# Supplementary Note: Sequential Substitutions in an Antibody Fv Against a Viral Capsid Protein

The target was a capsid protein, possibly represented here by a single domain. The site addressed by the antibody posed a mixed chemical problem: small apolar side chains and an aromatic ring lay among acidic and basic groups, across both strands and loops. A binder therefore had to cover greasy surface without leaving charges unanswered. All structures and outcomes described here were computed; none was measured, and whether any of these antibodies truly binds is unknown.

Target sequence: MIPYVLEGGVVAAAEVTIVKTPLIGPNLMFTSLSVLAMDDDNIIATFIEIGIINGTKLIPIDSTPGPFPANTSMTIYWPCMLGAGQGIYAKFSTPTDGDRLTVISHGILEKAVAYDFRASRMGP

Starting antibody, heavy chain (HC) and light chain (LC): VH: QVQLVQSGAEVKKPGSSVKVSCKASGYNFTYYLMNWVRQAPGQGLEWMGWINPARDKTYYNPKFKGRVTITADKSTSTAYMELSSLRSEDTAVYYCARPDFETDGYYWGQGTTVTVSS VL: DIVMTQSPDSLAVSLGERATINCRSSQSVQDSQGDNYLEWYQQKPGQPPKLLIYKASNRASGVPDRFSGSGSGTDFTLTISSLQAEDVAVYYCFHQFGNPRTFGGGTKVEIK

Folding the sequences together gives this model.
Amino acid sequence: MIPYVLEGGVVAAAEVTIVKTPLIGPNLMFTSLSVLAMDDDNIIATFIEIGIINGTKLIPIDSTPGPFPANTSMTIYWPCMLGAGQGIYAKFSTPTDGDRLTVISHGILEKAVAYDFRASRMGP
Amino acid sequence: QVQLVQSGAEVKKPGSSVKVSCKASGYNFTYYLMNWVRQAPGQGLEWMGWINPARDKTYYNPKFKGRVTITADKSTSTAYMELSSLRSEDTAVYYCARPDFETDGYYWGQGTTVTVSS
Amino acid sequence: DIVMTQSPDSLAVSLGERATINCRSSQSVQDSQGDNYLEWYQQKPGQPPKLLIYKASNRASGVPDRFSGSGSGTDFTLTISSLQAEDVAVYYCFHQFGNPRTFGGGTKVEIK
């Protein structure tokens, strides 16, 4: 199995900074195996939330209180499937200005086969 | 629910100092910066600085550097802004504000009127 | 420092007509992901500011849909599509893209 990496990065500038992956394109699905959120500095954000981007909405999945040790990550084990227009975000409270913030999901990207499931609903 | 409750109005003489308090409730005080913003009568909004209560770190707008001190008491969930060497142009309403995690916009305190007059 | 310049300083608009307020930043307030750290606030006399728009174009909860924000980078617009009597206020743009944070000078909106 060759994993696909769904990744977003941003340099922190705001009191609450959101880092986002790209959105899944039309006719594609991404099966997430893990999600991590990272802050690259010795001074870590005090609060991190990981969730789903669904079009224009952010849907929180999990969060953990800070502060974290430097160069650590928040990992969630909520595996999920993302369809077209969906992605993953990590929202950081009080990151240090200039920190590189990253959200990474390892998983599988494949063609959406919902039509095959719909057509084969009644059997093998 | 988030509430920011500020201390009462103050009347001060030029050259003195004022310390305005802002008591926070309804959220974890150490998760967010506390900002201070002022507004002179008939004038616009002016951002003064912030404190990170978790780290005891501050940033001051250079316009106020040397005269403003922002502190926090985590045990009471209270932020303070002290402005020294007061002048008549420091007459203003002073607000505390913190970001809303969902919208990034500010929740505002009710404001504290500081009047500097002889 | 990022300077926020609003225009016009004041604006008189007939009830039910469109009001348009512009805000220009001296530097981009857009991050590498395309998010614009630009907010619009409404302030009525004796009250704290009220958030209308965040991230340049998103309406805050409870804000009527006649308020809309647009623009990116350095040029932003607040539009009130059909001015109501309760919309008489001063409007401020504000950036949260680094330090210091700064407000625009404000735009006073009145009924013509």
């Amino acid at each position: 199995m060759i994993p696909y990496v769904l990744e977003g990065g941003v340099v922190a500038a705001a009191e609450v900074t959101i880092v986002k992956t790209p959105l899944i394109g039309p006719n594609l699905m991404f099966t997430s195996l893990s999600v991590l959120a990272m802050d690259d500095d010795n001074i870590i954000a005090t609060f991190i939330e990981i969730g789903i981007i669904n079009g224009t909405k952010l849907i929180p999945i999990d969060s953990t209180p800070g502060p974290f040790p430097a160069n650590t990550s928040m990992t969630i084990y909520w595996p999920c499937m993302l369809g077209a227009g969906q992605g993953i975000y990590a929202k950081f409270s009080t990151p240090t200005d200039g920190d590189r913030l990253t959200v990474i999901s390892h998983g599988i990207l494949e063609k959406a086969v919902a039509y095959d499931f719909r057509a084969s609903r009644m059997g093998p | 629910q988030v509430q920011l409750v500020q201390s009462g109005a103050e009347v001060k003489k030029p050259g003195s100092s004022v310390k305005v308090s802002c008591k926070a409730s309804g959220y974890n005080f150490t998760y967010y910066l506390m900002n201070w913003v002022r507004q002179a009568p008939g004038q616009g909004l002016e951002w003064m600085g912030w404190i990170n209560p978790a780290r005891d770190k501050t940033y001051y707008n250079p316009k106020f550097k040397g005269r403003v001190t922002i502190t926090a008491d985590k045990s009471t969930s209270t932020a303070y802004m002290e402005l020294s060497s007061l002048r008549s142009e420091d007459t203003a309403v002073y607000y505390c504000a913190r970001p809303d995690f969902e919208t990034d916009g500010y929740y505002w305190g009710q404001g504290t009127t500081v009047t500097v007059s002889s | 420092d990022i300077v926020m310049t609003q225009s016009p300083d004041s604006l008189a608009v007939s009830l039910g007509e469109r009001a348009t307020i512009n805000c220009r930043s001296s530097q981009s307030v857009q991050d590498s992901q395309g998010d614009n750290y630009l907010e619009w606030y409404q302030q009525k006399p004796g009250q704290p500011p009220k958030l209308l728009i965040y991230k340049a174009s998103n309406r805050a909860s409870g804000v009527p849909d006649r308020f809309s924000g647009s623009g990116s980078g350095t040029d932003f617009t607040l539009t009130i599509s059909s001015l109501q009597a309760e919309d008489v206020a001063v409007y401020y743009c504000f950036h949260q893209f680094g330090n210091p944070r700064t407000f625009g000078g404000g735009t006073k909106v009145e009924i013509k």

Residues were numbered sequentially along each chain. Those marked HC or LC belong to the antibody; all others belong to the target. In the starting model, the heavy chain covered Val16, Phe47 and Lys91, the light chain lay along Val10 to Lys20, and both chains approached Glu15. Each candidate was compared with the baseline, the best design up to that point.

## Candidate 1: HC Asp104 to Tyr, LC Gln33 to Phe

HC Asp104 (CDR-H3) rested against target Val16. LC Gln33 (CDR-L1) lay against Val10 and Val19, and its side chain hydrogen-bonded to the backbone of Ile18 and Lys20. The pair was strongly disfavored by the calculation, and the baseline was retained. No dependable placement was predicted, so new contacts could not be read. Phe cannot form side-chain hydrogen bonds as Gln does, which may have contributed, but the two substitutions were not separated.

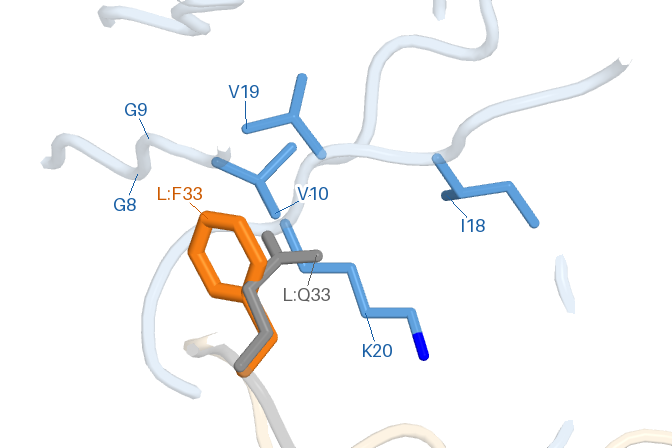
Close-up of LC Gln33 to Phe laid onto the earlier design's pose, with the old side chain gray, the new one orange and target residues, including Val10, Ile18, Val19 and Lys20, blue. Throughout, dashed lines are the polar contacts of just the one model drawn; the description keeps to bonds found in a majority of the models.

## Candidate 2: HC Asn35 to Arg, HC Glu102 to Tyr

HC Asn35 (CDR-H1) hydrogen-bonded to target Glu15. HC Glu102 (CDR-H3) formed a salt bridge with Lys91 but also sat near the like-charged Glu49. Predicted binding was essentially unchanged, and the baseline stayed in place. Arg35 made only marginal contact with Glu15, and Tyr102 only grazed Phe47, Glu49 and Lys91. Elsewhere, LC Arg101 exchanged its salt bridge with Glu15 for a hydrogen bond to the backbone of Ala13. Removing Glu102 cost an attraction but also relieved a repulsion, and these effects may have offset each other.

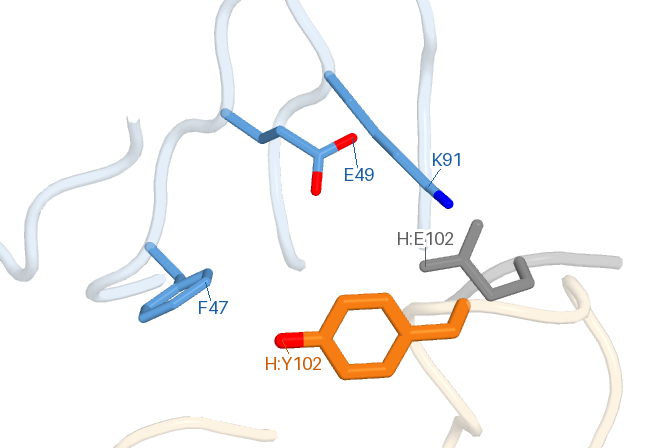
Close-up of HC Glu102 to Tyr with target residues Phe47, Glu49 and Lys91.

## Candidate 3: HC Tyr106 to Trp, LC Gly98 to Asn

HC Tyr106 (CDR-H3) hydrogen-bonded to target Glu15, while LC Gly98 (CDR-L3) paired backbone to backbone with Ala13. Predicted affinity decreased greatly, and the baseline was not replaced. The model gave no trustworthy arrangement from which to describe new contacts. Both substitutions added bulk, which this close-fitting region may not have accommodated; which one mattered more remains open.

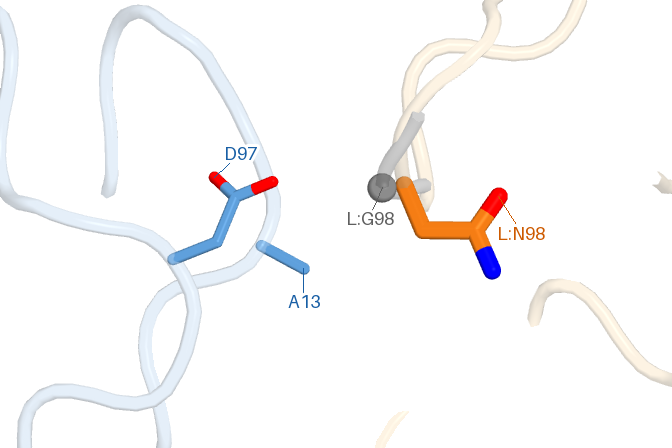
Close-up of LC Gly98 to Asn laid onto the earlier design's pose, with target residues Ala13 and Asp97.

## Candidate 4: HC Asp104 to Tyr, LC Asn99 to Arg

HC Asp104 again began against target Val16, and LC Asn99 (CDR-L3) hydrogen-bonded to Asp97. This combination was predicted to bind far more weakly, so the baseline carried on. Its interface could not be resolved with confidence. Arg would be expected to suit the acidic Asp97, so charge at that position offers no ready explanation. Tyr104 was shared with Candidate 1, which hints, without proving it, that a large aromatic ring is poorly tolerated there.

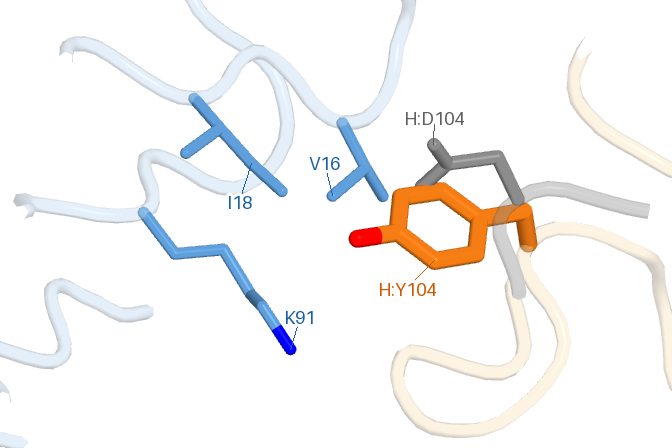
Close-up of HC Asp104 to Tyr with target residues Val16, Ile18 and Lys91.

## Candidate 5: HC Tyr31 to Met, HC Asn35 to Ala

HC Tyr31 (CDR-H1) lay against target Phe47 and Pro65, and its own backbone hydrogen-bonded to Thr46 and Ser93. HC Asn35 hydrogen-bonded to Glu15. The calculation is predicted to weaken binding by a large margin with this pair, and the baseline was kept. Again, no reliable pose emerged. The Asn35 hydrogen bond had already been lost in Candidate 2 without a predicted penalty, so loss of the aromatic ring at position 31 may have been the heavier cost, although this was not isolated.

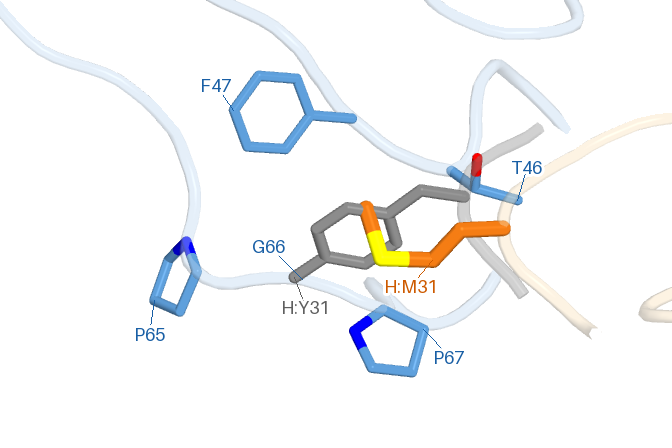
Close-up of HC Tyr31 to Met with target residues Thr46, Phe47 and Pro65.

## Candidate 6: HC Phe101 to Trp, LC Phe97 to Tyr

HC Phe101 (CDR-H3) was buried against target Val16, Phe47, Glu49, Lys91 and Ser93, with its own backbone hydrogen-bonded to Lys91. LC Phe97 (CDR-L3) covered Ala13. Predicted binding was clearly improved, and this candidate became the new baseline. Trp101 kept those contacts, reached Phe92 and added a hydrogen bond to Glu49; Tyr97 still covered Ala13. LC Gln96 and LC Arg101 also gained hydrogen bonds to the backbone of Glu15 and Ala13, respectively. The larger, more polar ring of Trp may have helped, but the pair was tested together.

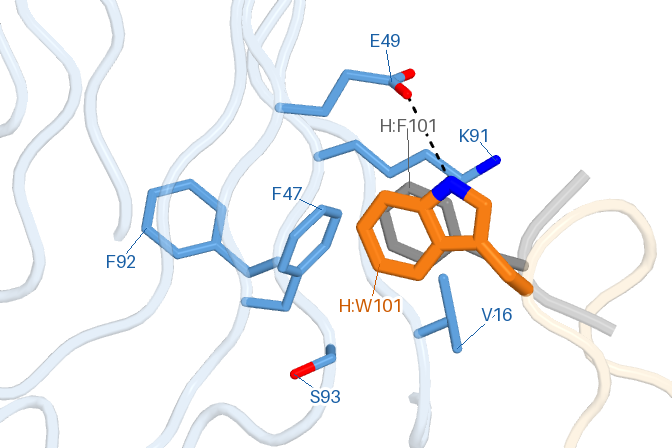
Close-up of HC Phe101 to Trp with target residues Val16, Phe47, Glu49, Lys91, Phe92 and Ser93.

## Candidate 7: HC Leu33 to Asn, HC Trp101 to Phe

HC Leu33 (CDR-H1) lay against target Glu15 and Thr94. HC Trp101 held the contacts just described. Predicted affinity was about the same, and the baseline remained. Asn33 hydrogen-bonded to Glu15 and still touched Thr94, whereas Phe101 lost Phe92 and the Glu49 hydrogen bond. LC Gln96 also lost its contacts with Glu15. The new polar contact at position 33 may have compensated for the smaller ring, so the benefit of Trp101 itself stayed uncertain.

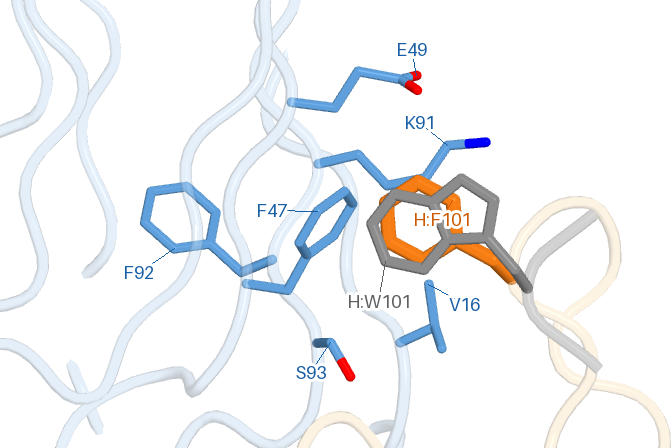
Close-up of HC Trp101 to Phe with target residues Val16, Phe47, Glu49, Lys91, Phe92 and Ser93.

## Candidate 8: HC Leu33 to Ser, LC Arg101 to Asn

HC Leu33 contacted target Glu15 and Thr94. LC Arg101 (CDR-L3) formed salt bridges with Glu15 and Asp97, and its side chain hydrogen-bonded to the backbone of Ala13. The pair was heavily disfavored by the calculation, leaving the baseline as it was. The predicted placement was too uncertain to interpret. Asn cannot replace the positive charge that Arg presented to two acidic residues, a likely contributor, though Ser33 could not be excluded.

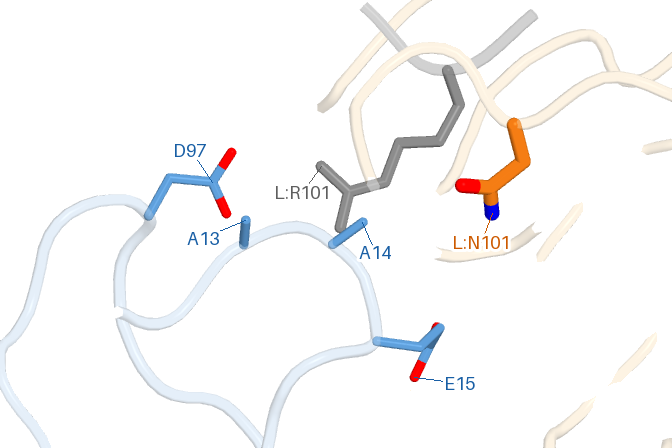
Close-up of LC Arg101 to Asn with target residues Ala13, Ala14, Glu15 and Asp97.

## Candidate 9: HC Asp104 to Gln, LC Gln96 to Arg

In this baseline, the HC Asp104 side chain touched target Val16 and hydrogen-bonded to its backbone. LC Gln96 (CDR-L3) lay against Glu15 and hydrogen-bonded to its backbone. Predicted binding was unchanged, and neither substitution was carried forward. Gln104 still covered Val16 but without the hydrogen bond, while Arg96 formed a salt bridge with Glu15. LC Arg101 lost its hydrogen bond to Ala13. The added charge pairing may have balanced the lost hydrogen bonds.

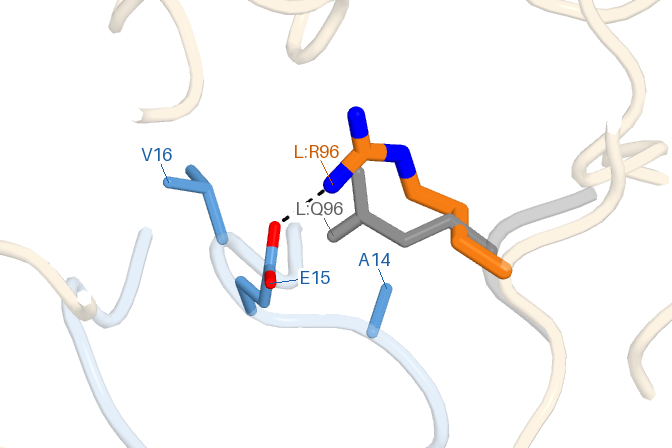
Close-up of LC Gln96 to Arg with target residues Ala14, Glu15 and Val16.

## Candidate 10: LC Asn99 to Thr

LC Asn99 hydrogen-bonded to target Asp97. This single substitution left predicted affinity level with the baseline, which was retained. Thr99 kept a hydrogen bond to Asp97 and added another from its own backbone. Both side chains are small and polar, which probably explains their near equivalence.

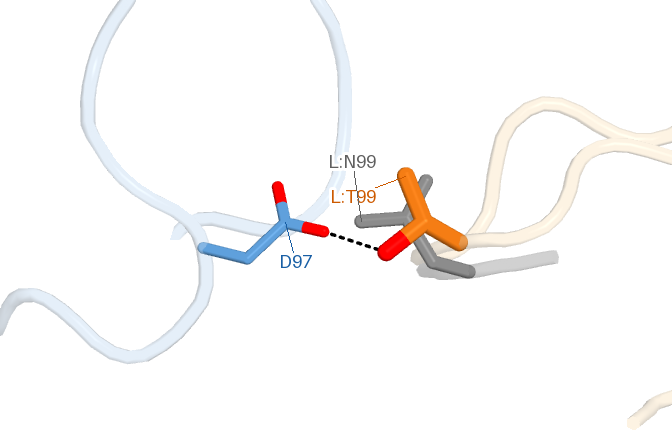
Close-up of LC Asn99 to Thr with target residue Asp97.

## Candidate 11: HC Trp50 to Asn

HC Trp50 (CDR-H2) had no lasting contact with the target. Even so, its replacement was predicted to strengthen binding plainly, and Asn50 entered the baseline. Asn50 made no persistent target contact either. LC Arg101 gained contact with Glu15, while LC Gln96 lost its hydrogen bond to that residue's backbone. These contacts do not explain the improvement.

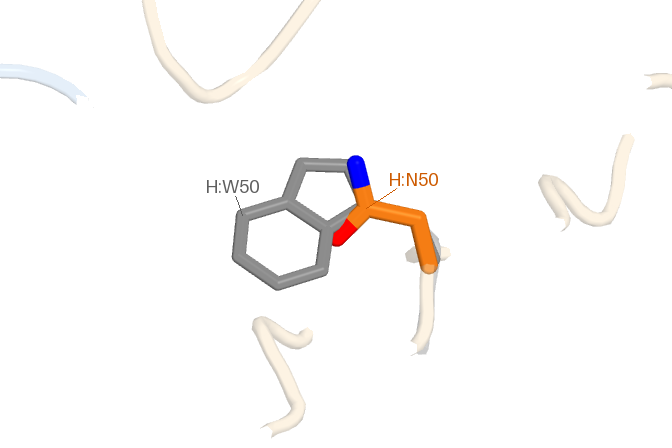
Close-up of HC Trp50 to Asn, where no target residue is close enough to be drawn.

## Candidate 12: HC Tyr32 to Leu, HC Leu33 to Tyr

HC Tyr32 (CDR-H1) only brushed target Val16 and Thr94; HC Leu33 lay against Glu15 and Thr94. The pair was plainly favored by the calculation and became the new baseline. Leu32 remained peripheral. Tyr33 kept both earlier contacts, covered Pro95 and hydrogen-bonded to its backbone through the side chain. HC Trp101 hydrogen-bonded to Glu49 and HC Asp104 to the backbone of Glu15, while HC Tyr106 lost its hydrogen bond to Glu15. Tyr33 offers both an aromatic surface and a polar group, a probable advantage, though Leu32 was not tested separately.

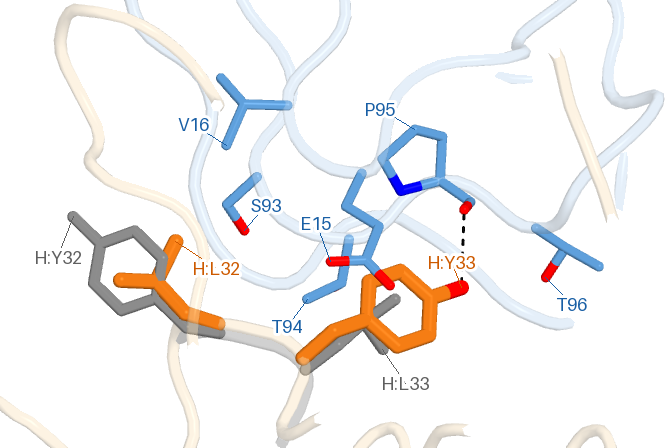
Close-up of HC Leu33 to Tyr and HC Tyr32 to Leu with target residues Glu15, Val16, Ser93, Thr94 and Pro95.

## Candidate 13: LC Arg101 to Asn

LC Arg101 contacted target Glu15, formed a salt bridge with it and hydrogen-bonded to the backbone of Ala13. Predicted binding was reduced, and Arg101 was retained in the baseline. Asn101 kept only a hydrogen bond to Glu15; the HC Glu102 salt bridge with Lys91 was also lost. With no other substitution present, the result suggests that the positive charge at this position was valuable.

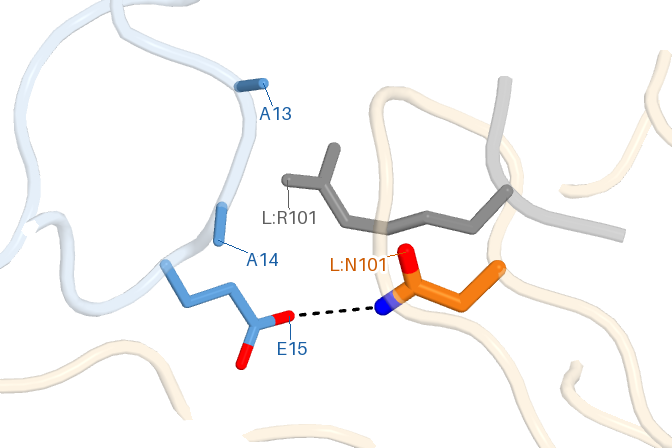
Close-up of LC Arg101 to Asn with target residues Ala13, Ala14 and Glu15.

## Candidate 14: HC Glu102 to Asp

HC Glu102 formed a salt bridge with target Lys91. Shortening it to Asp produced no appreciable change in predicted affinity, and the baseline kept Glu. Asp102 preserved the salt bridge, consistent with the two side chains carrying the same charge.

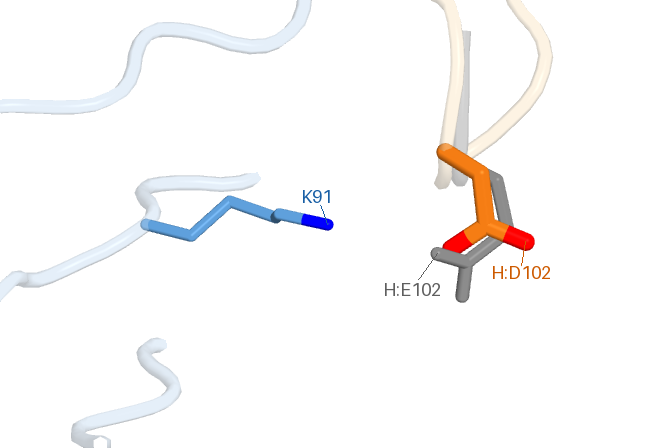
Close-up of HC Glu102 to Asp with target residue Lys91.

## Overall Best Design

The best design was Candidate 12, predicted to bind far more tightly than the starting antibody. It carried HC Tyr32 to Leu, Leu33 to Tyr, Trp50 to Asn and Phe101 to Trp, with LC Phe97 to Tyr. In its final model, HC Asn50 hydrogen-bonded to target Glu15, a contact not steadily seen when that substitution was introduced.

Final antibody, heavy and light chains: VH: QVQLVQSGAEVKKPGSSVKVSCKASGYNFTYLYMNWVRQAPGQGLEWMGNINPARDKTYYNPKFKGRVTITADKSTSTAYMELSSLRSEDTAVYYCARPDWETDGYYWGQGTTVTVSS VL: DIVMTQSPDSLAVSLGERATINCRSSQSVQDSQGDNYLEWYQQKPGQPPKLLIYKASNRASGVPDRFSGSGSGTDFTLTISSLQAEDVAVYYCFHQYGNPRTFGGGTKVEIK

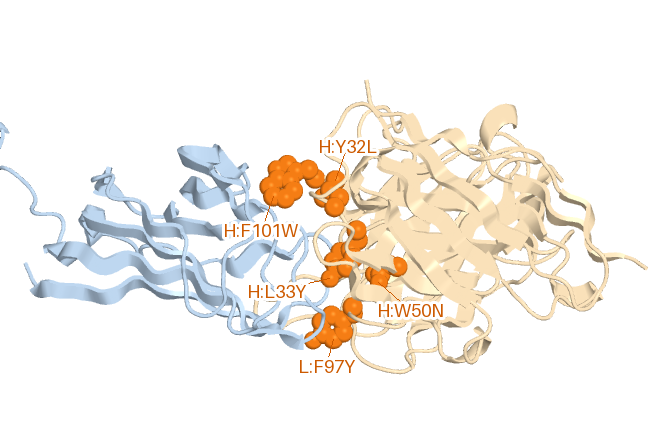
The whole final complex, with the target pale blue, the binder pale orange and the side chains that differ from the start shown as orange spheres.

## What This Target Wants From a Binder

The predictions favor a positive charge at LC 101, facing target Glu15. This is the best-supported contact lesson, because Asn was disfavored there when tested alone. At HC 101, they favor a large aromatic side chain among Val16, Phe47, Glu49 and Lys91; Trp may improve on Phe, but the paired tests leave that open. Tyr at HC 33 appears well suited to Glu15, Thr94 and Pro95, again with the doubt of a paired test.

At HC 102, an acidic residue pairs with Lys91, and either length seems acceptable; Tyr was also tolerated alongside another substitution. A small polar residue at LC 99 suits Asp97. Asn at HC 50 is favored over Trp, for reasons the contacts do not settle.

The predictions advise caution with Tyr at HC 104, which appeared in two strongly disfavored pairs, whereas Gln was tolerated in another. Replacing HC Tyr31, LC Gln33 or LC Gly98, or enlarging HC Tyr106, also looks risky, although each was tested only alongside another substitution. Overall, the predictions favor aromatic cover over the apolar patch, with opposite charges facing Glu15 and Lys91.